User: The target is a putative ATP-dependent zinc protease domain-containing protein from the DPANN group.

Target sequence: MGEYKTLNGKILIGLTEKVNIEHDNGKKNVIAKIDTGATKSSIDTNLAAELRLGPVIKSKLVKSAHGSKLRPIIEATIELAGKNIKSEFTLADRDHMKYRILIGQNILRNGFLIDPGK

Starting minibinder: MTLKEFIEKVAKSNKSIMYLDLGNVLVTLYKKTNKYTIFLLLNEETEEIEKKKIPNIKKASKKDLKKALKKIEKAIKKYKEEYQ

A model of the two together, with the target as the first chain:
Amino acid sequence: MGEYKTLNGKILIGLTEKVNIEHDNGKKNVIAKIDTGATKSSIDTNLAAELRLGPVIKSKLVKSAHGSKLRPIIEATIELAGKNIKSEFTLADRDHMKYRILIGQNILRNGFLIDPGK
Amino acid sequence: MTLKEFIEKVAKSNKSIMYLDLGNVLVTLYKKTNKYTIFLLLNEETEEIEKKKIPNIKKASKKDLKKALKKIEKAIKKYKEEYQ
């Protein structure tokens, strides 16, 4: 859990944070990247499947240098800095990435400030 | 991967999350039980095109899988003709 500082009622977090993902049998602790540049949070497809999250409820067209791609969206609850947040996550292949979860603006707007030095 | 291959993979798999991106339609595994499987078809604007209920895909014959494929292909074709 750790102790988190607040500033003007907002919780101070770093560029990475431990989060707990709720699933059927409890919580899964994972280190997530805090990404202010992402409008919507994302989770690795295989991790989501391992935790039996889902179902897919929406899709989002995501444009990149390589063209446009539809990404599935699920709903999940995470605990970030002691706060439980039910939110939408796009699914993406992140098995080759250092962080399998990206926390974007849709979650960060829930009362967080980011300190890159933390 | 083709739509046919995707449906066959869903029939054999125990995974809870499976999907196929066909460009402007996302075909997803919505629910799988011992009696039926529901596929959810989503467009690029986060709209549900259709849910297709396929009976007993675990024990599905080649005929049942071919029917499932045709139903999903028809839904996709209808969407493309109406919105593109």

Expert: All structures and effects described here come from computation, not from laboratory measurement.

User: What happens with V25L and I38L in the binder?

Expert: V25, in a loop, only grazes target L70, and I38, on strand 3, has no steady contact with the target. The pair is predicted to strengthen binding, so this design becomes the parent sequence. L25 still grazes L70, and L38 brushes target P55. Elsewhere, binder S16 gains a hydrogen bond to the backbone of target A49, Y30 settles against target G54, and K32 forms a salt bridge with target D24, while T46 stops packing against target S59. The leucines may help indirectly, by adjusting how the binder sits.

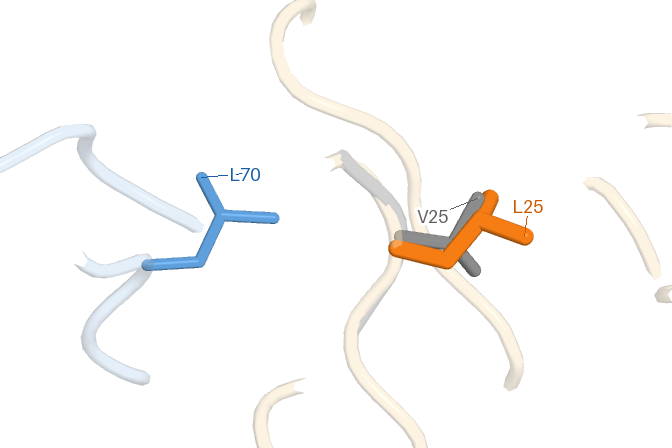
V25L beside target L70, with the old side chain gray, the new one orange and the target's residues blue. Dashes in these pictures mark polar contacts in a single prediction; the description keeps to bonds found in a majority of the models.

User: How about S16W, Y19I and T28I?

Expert: Besides its bond to A49, loop residue S16 rests against target R52. Y19 on strand 1 covers target T45 and P72, and T28 on strand 2 meets target V56. The result is a large predicted loss, with no reliable placement of the binder. Tryptophan may crowd the serine's site, or isoleucine may fail to span the surface under the tyrosine ring.

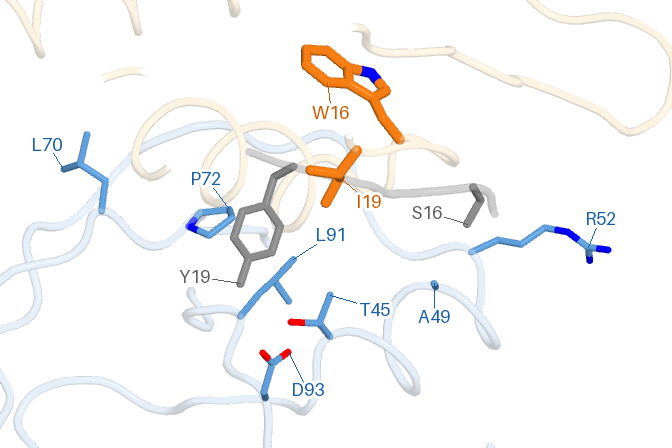
Y19I and S16W overlaid on the parent's pose, near target T45, A49, R52 and P72.

User: What do Y30V and T33Q do?

Expert: Y30, on strand 2, lies against target G54 and P55, while loop residue T33 skims target R52. These swaps are predicted to weaken binding sharply, and no dependable complex emerges. Glycine and proline offer a surface suited to an aromatic ring, which a short valine probably cannot cover.

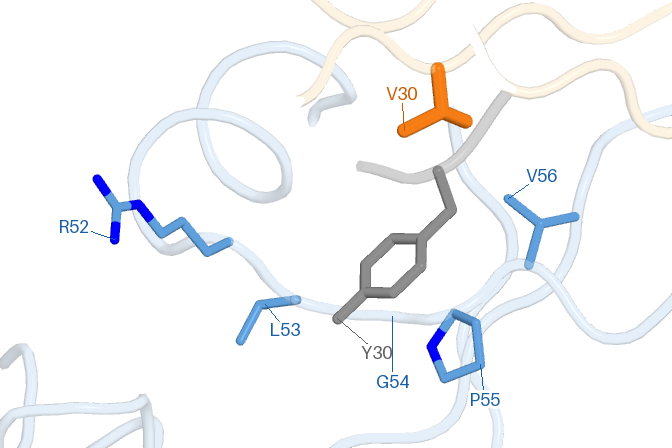
Y30V beside the target stretch from R52 to V56.

User: And I17Y with Y30L?

Expert: I17, on strand 1, contacts target L91, and Y30 covers target G54 and P55. A large loss is predicted, leaving the binder's position uncertain. Tyrosine may be too bulky at 17, and leucine lacks the flat face at 30; either could be responsible.

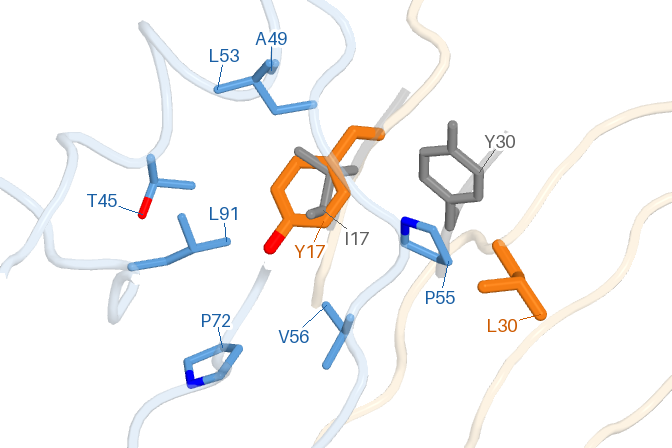
I17Y and Y30L among target A49, L53, P55 and L91.

User: What if Y30F comes with N24V and L25W?

Expert: Loop residues N24 and L25 sit at the fringe of target L70, apart from Y30's site on target G54 and P55. This design is predicted to bind far more weakly and has no trustworthy pose. Phenylalanine keeps the ring, so the missing hydroxyl or the bulkier, greasier loop may be the cause.

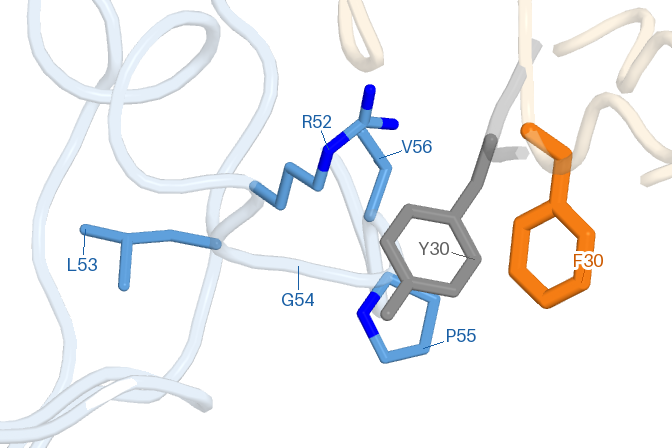
Y30F next to target R52, G54 and P55.

User: How do D21E, T28I and T46W fare?

Expert: D21, on strand 1, touches target K69 and L70 and hydrogen bonds to the L70 backbone. T28 meets target V56, and loop residue T46 touches target K58 while bonding to the S59 backbone. Predicted binding falls steeply, and the new contacts cannot be read. Backbone hydrogen bonds demand precise reach, which the larger side chains may upset.

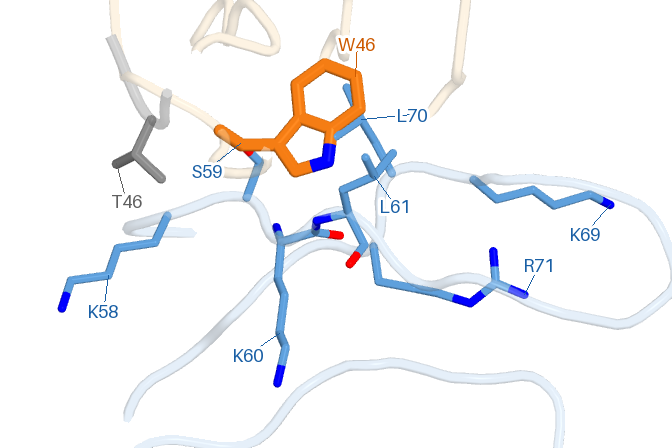
T46W superimposed on the parent's pose, near target K58, S59 and K60.

User: What about G23R, L26E and E44D?

Expert: In the binder's loops, G23 grazes target L70 and E44 leans on it. L26, on strand 2, nestles against target L70 and P72. The swaps bring a heavy predicted loss, without a settled binding position. Putting a charged glutamate against that nonpolar patch is a plausible cause, though it is not tested alone.

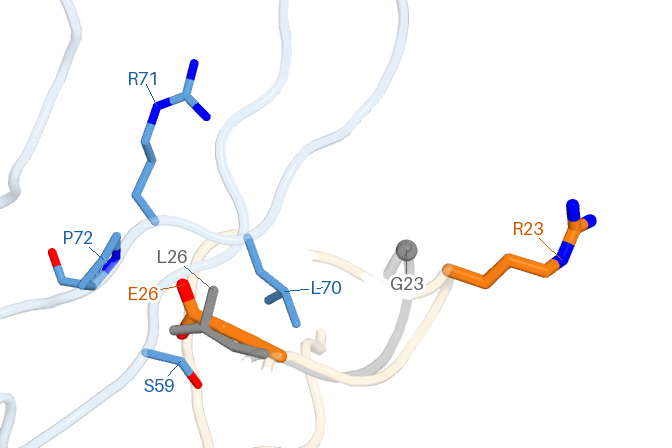
L26E and G23R laid onto the parent's pose, by target S59, L70 and P72.

User: What comes of N24F and L38F?

Expert: Both old residues make only glancing contact, N24 with target L70 and L38 with target P55. The pair is predicted to weaken binding greatly, and the complex is unresolved. Such light contacts do not explain the result.

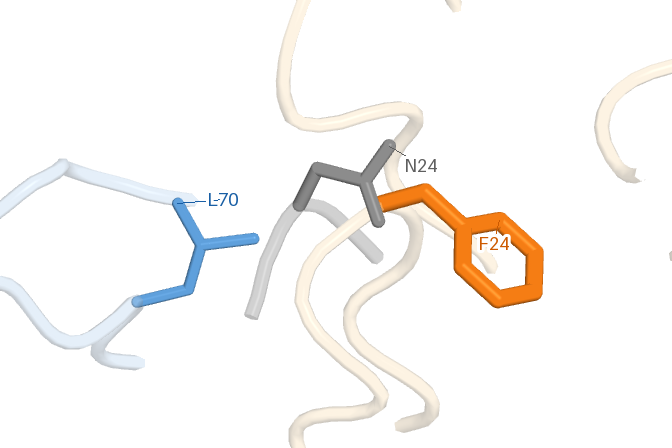
N24F overlaid on the parent's pose, beside target L70.

User: And S16Q, K32H and T46Q?

Expert: All three loop residues make polar links: S16 to the backbone of target A49, K32 to target D24, and T46 to the backbone of target S59. The predicted loss is large, with no convincing pose. Glutamines may overshoot those backbone partners, and a mostly neutral histidine is a poor substitute in a salt bridge.

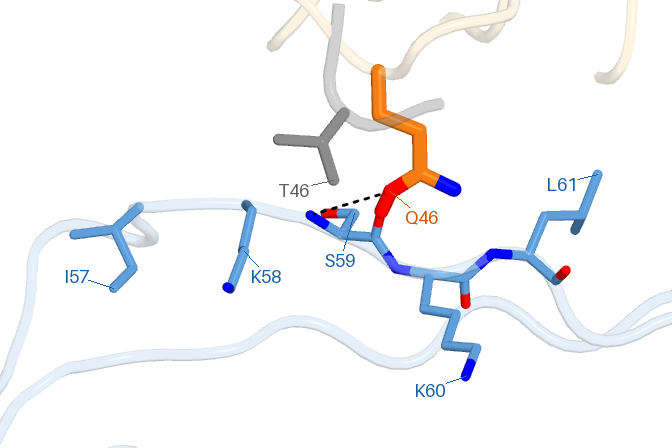
T46Q alongside the target strand from I57 to L61.

User: How does the binder respond to K15S, Y19M and Y30I?

Expert: Loop residue K15 just reaches target N46, Y19 covers target T45 and P72, and Y30 covers target G54 and P55. Binding is expected to be much weaker, and the binder cannot be placed with confidence. Removing both rings from their proline partners probably costs important packing.

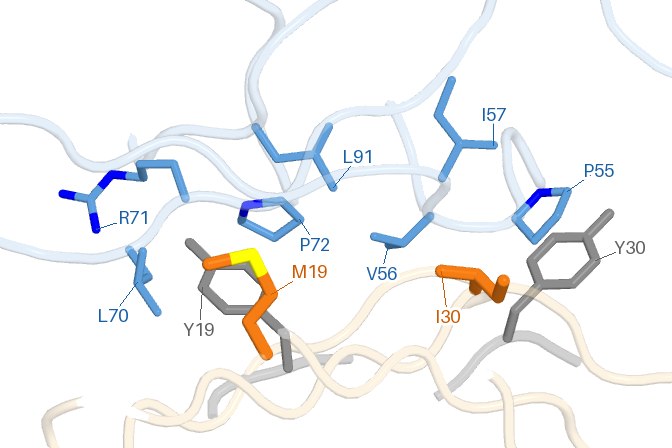
Y19M and Y30I set onto the parent's pose, near target P55 and P72.

User: What follows from I17L, L29A and L40Q?

Expert: I17 contacts target L91, L29 on strand 2 has no lasting target contact, and L40 on strand 3 brushes target V56. Together they give a predicted gain, and all three enter the parent sequence. L17 reaches target A49 as well as L91, and Q40 hydrogen bonds to the V56 backbone. Binder Y30 now bonds to the backbone of target R52 and G54, and the backbone of binder K31 bonds to R52. Binder D21 and E44 lose their hold on target L70. The new hydrogen bonds and packing may outweigh that, but no single swap can take the credit.

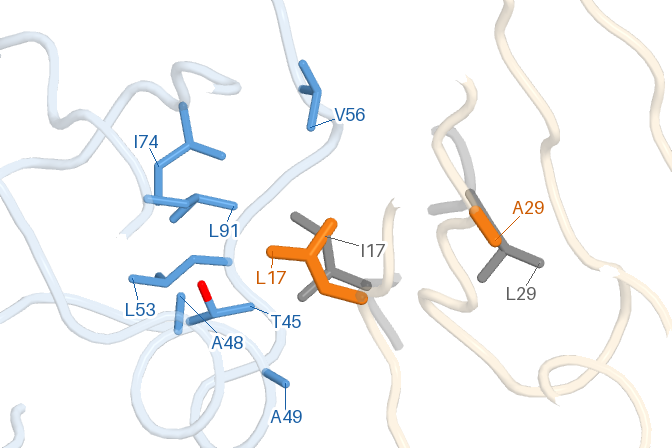
I17L and L29A with target A48, A49, L53 and L91.

User: What about binder N24D and Y79F?

Expert: N24 skims target L70, and Y79, on helix 2, makes no steady target contact. This design is predicted to strengthen binding and becomes the parent sequence. Neither new residue gains a contact. However, binder D21 recovers its packing and backbone bond with target L70, and L26 picks up target S59. Binder N43 loses its backbone bond to S59, and T46 comes away from target K58. The benefit seems indirect, and the contacts do not show which swap supplies it.

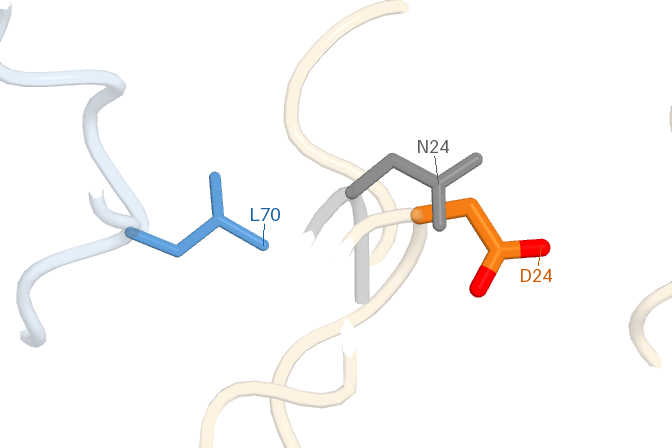
Binder N24D beside target L70.

User: How do S16D and E44N turn out?

Expert: S16 bonds to the backbone of target A49 and rests on R52, while E44 now lies across target S59, K60, L61 and L70. The swaps are predicted to weaken binding substantially. D16 forms a salt bridge with R52 but gives up the A49 bond. N44 bonds to the L61 backbone and keeps L61 and L70 in contact, losing S59 and K60. The new polar links apparently fail to repay what is lost, perhaps because aspartate cannot donate a hydrogen bond as serine does, and asparagine covers less surface than glutamate.

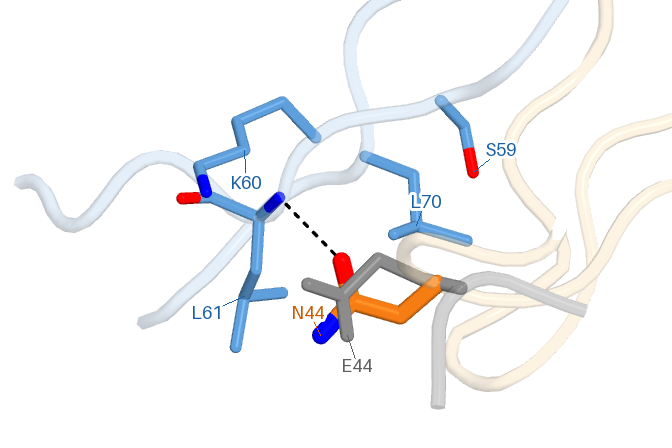
E44N against target S59, K60, L61 and L70.

User: What happens with D21L, Y30R and L42Y?

Expert: D21 bonds to the backbone of target L70. Y30 bonds to the backbone of target R52 and G54 while covering L53 through P55, and L42 on strand 3 meets target V56 and K58. A severe predicted loss follows, with no reliable pose. Leucine cannot make D21's bond, and arginine is unlikely to reproduce the tyrosine's fit.

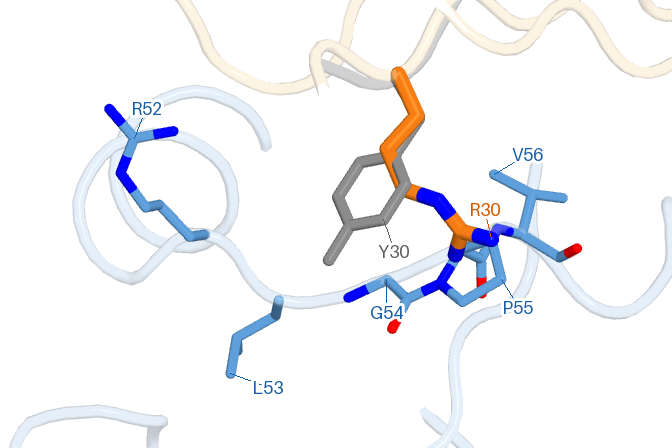
Y30R overlaid on the parent's pose, along target R52 to V56.

User: And G23S with L26Y?

Expert: G23 lightly touches target L70, and L26 fits against target S59, L70 and P72. Modelled binding is far weaker, and the arrangement of the chains is uncertain. Tyrosine may be too large where glutamate is too polar, though both designs also replace G23, whose flexibility the loop may need.

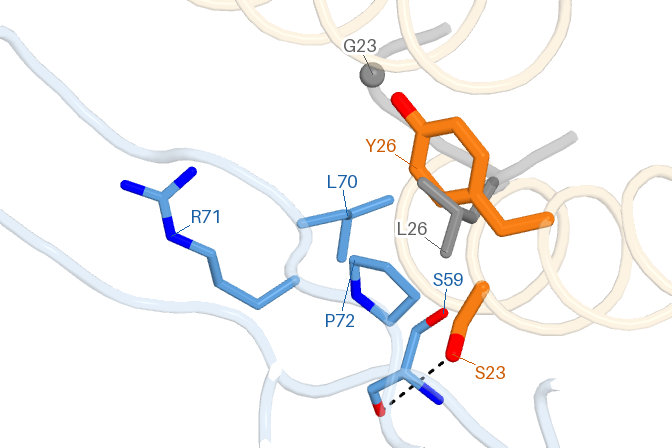
L26Y and G23S near target S59, L70 and P72.

User: What do K32H, E44Q and I49L do?

Expert: K32 pairs with target D24, E44 spans target S59 to L61 and L70, and I49 on strand 4 grazes target I57. The outcome is a large predicted loss. H32 and L49 have no steady target contact, and Q44 only brushes S59, L61 and L70. Binder D21 also lets go of L70, and L26 of S59. Losing the salt bridge and loosening the contacts around L70 probably both contribute.

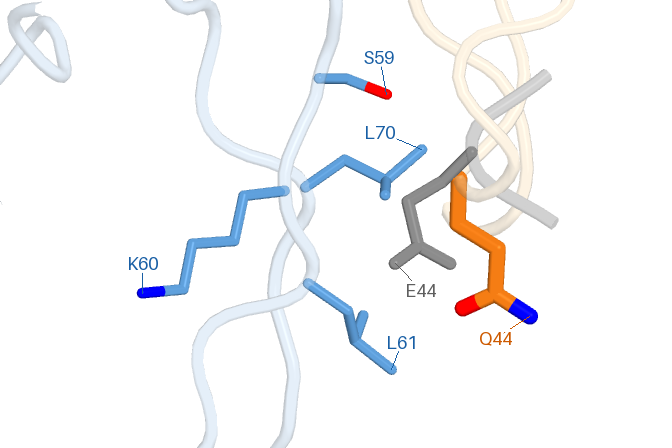
E44Q beside target S59, K60, L61 and L70.

User: How about Y19L, K32N and L42I?

Expert: Y19 covers target T45 and P72, K32 pairs with target D24, and L42 meets target V56 and K58. This combination is predicted to weaken binding markedly. L19 keeps only P72, N32 loses the salt bridge, and I42 shifts to target L70. Binder K15 gains contact with target A49, but D21 separates from L70 and L26 from target S59. Every design replacing K32 fares badly, which suggests its charge matters, although other swaps always accompany it.

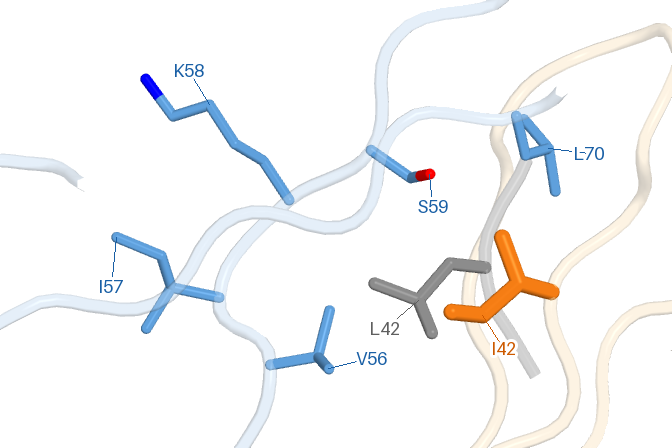
L42I among target V56, K58 and L70.

User: What is the effect of L17I and L25I?

Expert: L17 sits against target A49 and L91, and L25 grazes target L70. Predicted binding drops sharply, leaving no dependable pose. Isoleucine branches closer to the backbone, which may disturb either site. Earlier parents accommodate I17, however, so the cause may lie at 25 or depend on the other swaps now present.

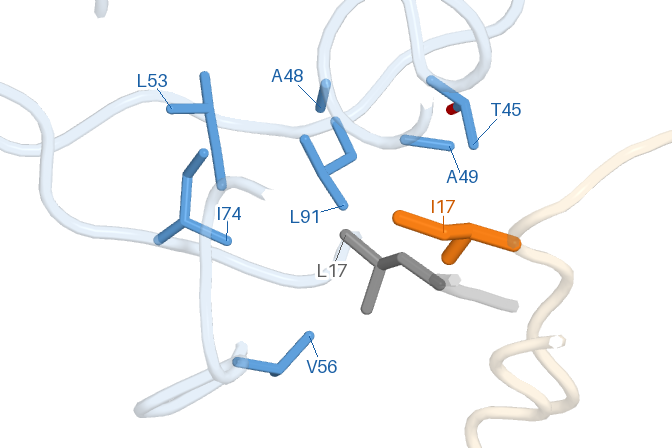
L17I with target A48, A49, L53 and L91.

User: Which design comes out best overall?

Expert: It is the one carrying I17L, N24D, V25L, L29A, I38L, L40Q and Y79F. It shows a large predicted gain over the start, and its interface is modelled with confidence.

Final sequence: MTLKEFIEKVAKSNKSLMYLDLGDLLVTAYKKTNKYTLFQLLNEETEEIEKKKIPNIKKASKKDLKKALKKIEKAIKKFKEEYQ

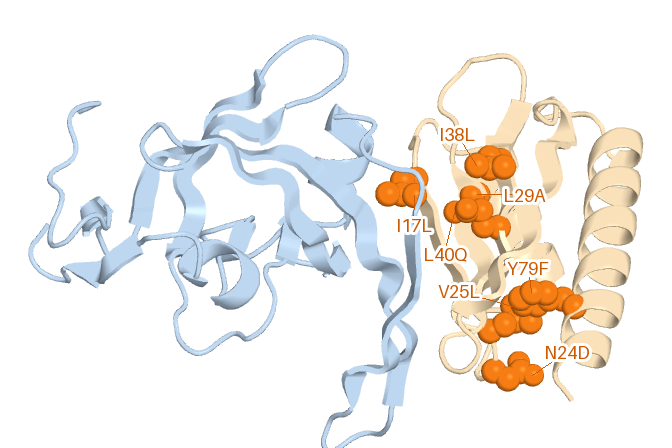
The whole final complex, with the target pale blue, the binder pale orange and side chains that differ from the start as orange spheres.

User: What does this target want from a binder?

Expert: The predictions favor a sheet that combines fitted nonpolar packing with hydrogen bonds to the target's backbone. Leucines suit binder position 17 against target A49 and L91, 26 against L70 and P72, and 42 against V56 and K58. Tyrosines suit 19, over target T45 and P72, and 30, which covers L53 through P55 and bonds to the backbone there.

Around these, the favored polar residues are binder S16, D21 and Q40, bonding to the backbone of target A49, L70 and V56 respectively. Binder K15 bonds to target N46, K32 pairs with target D24, T28 rests on target V56, and E44 lies along target S59 to L61.

The predictions argue against replacing either tyrosine, removing the charge at 32, putting charge or bulk at 26, or adding large aromatics to the loops. Since every design combines swaps, these preferences are inferences about individual positions.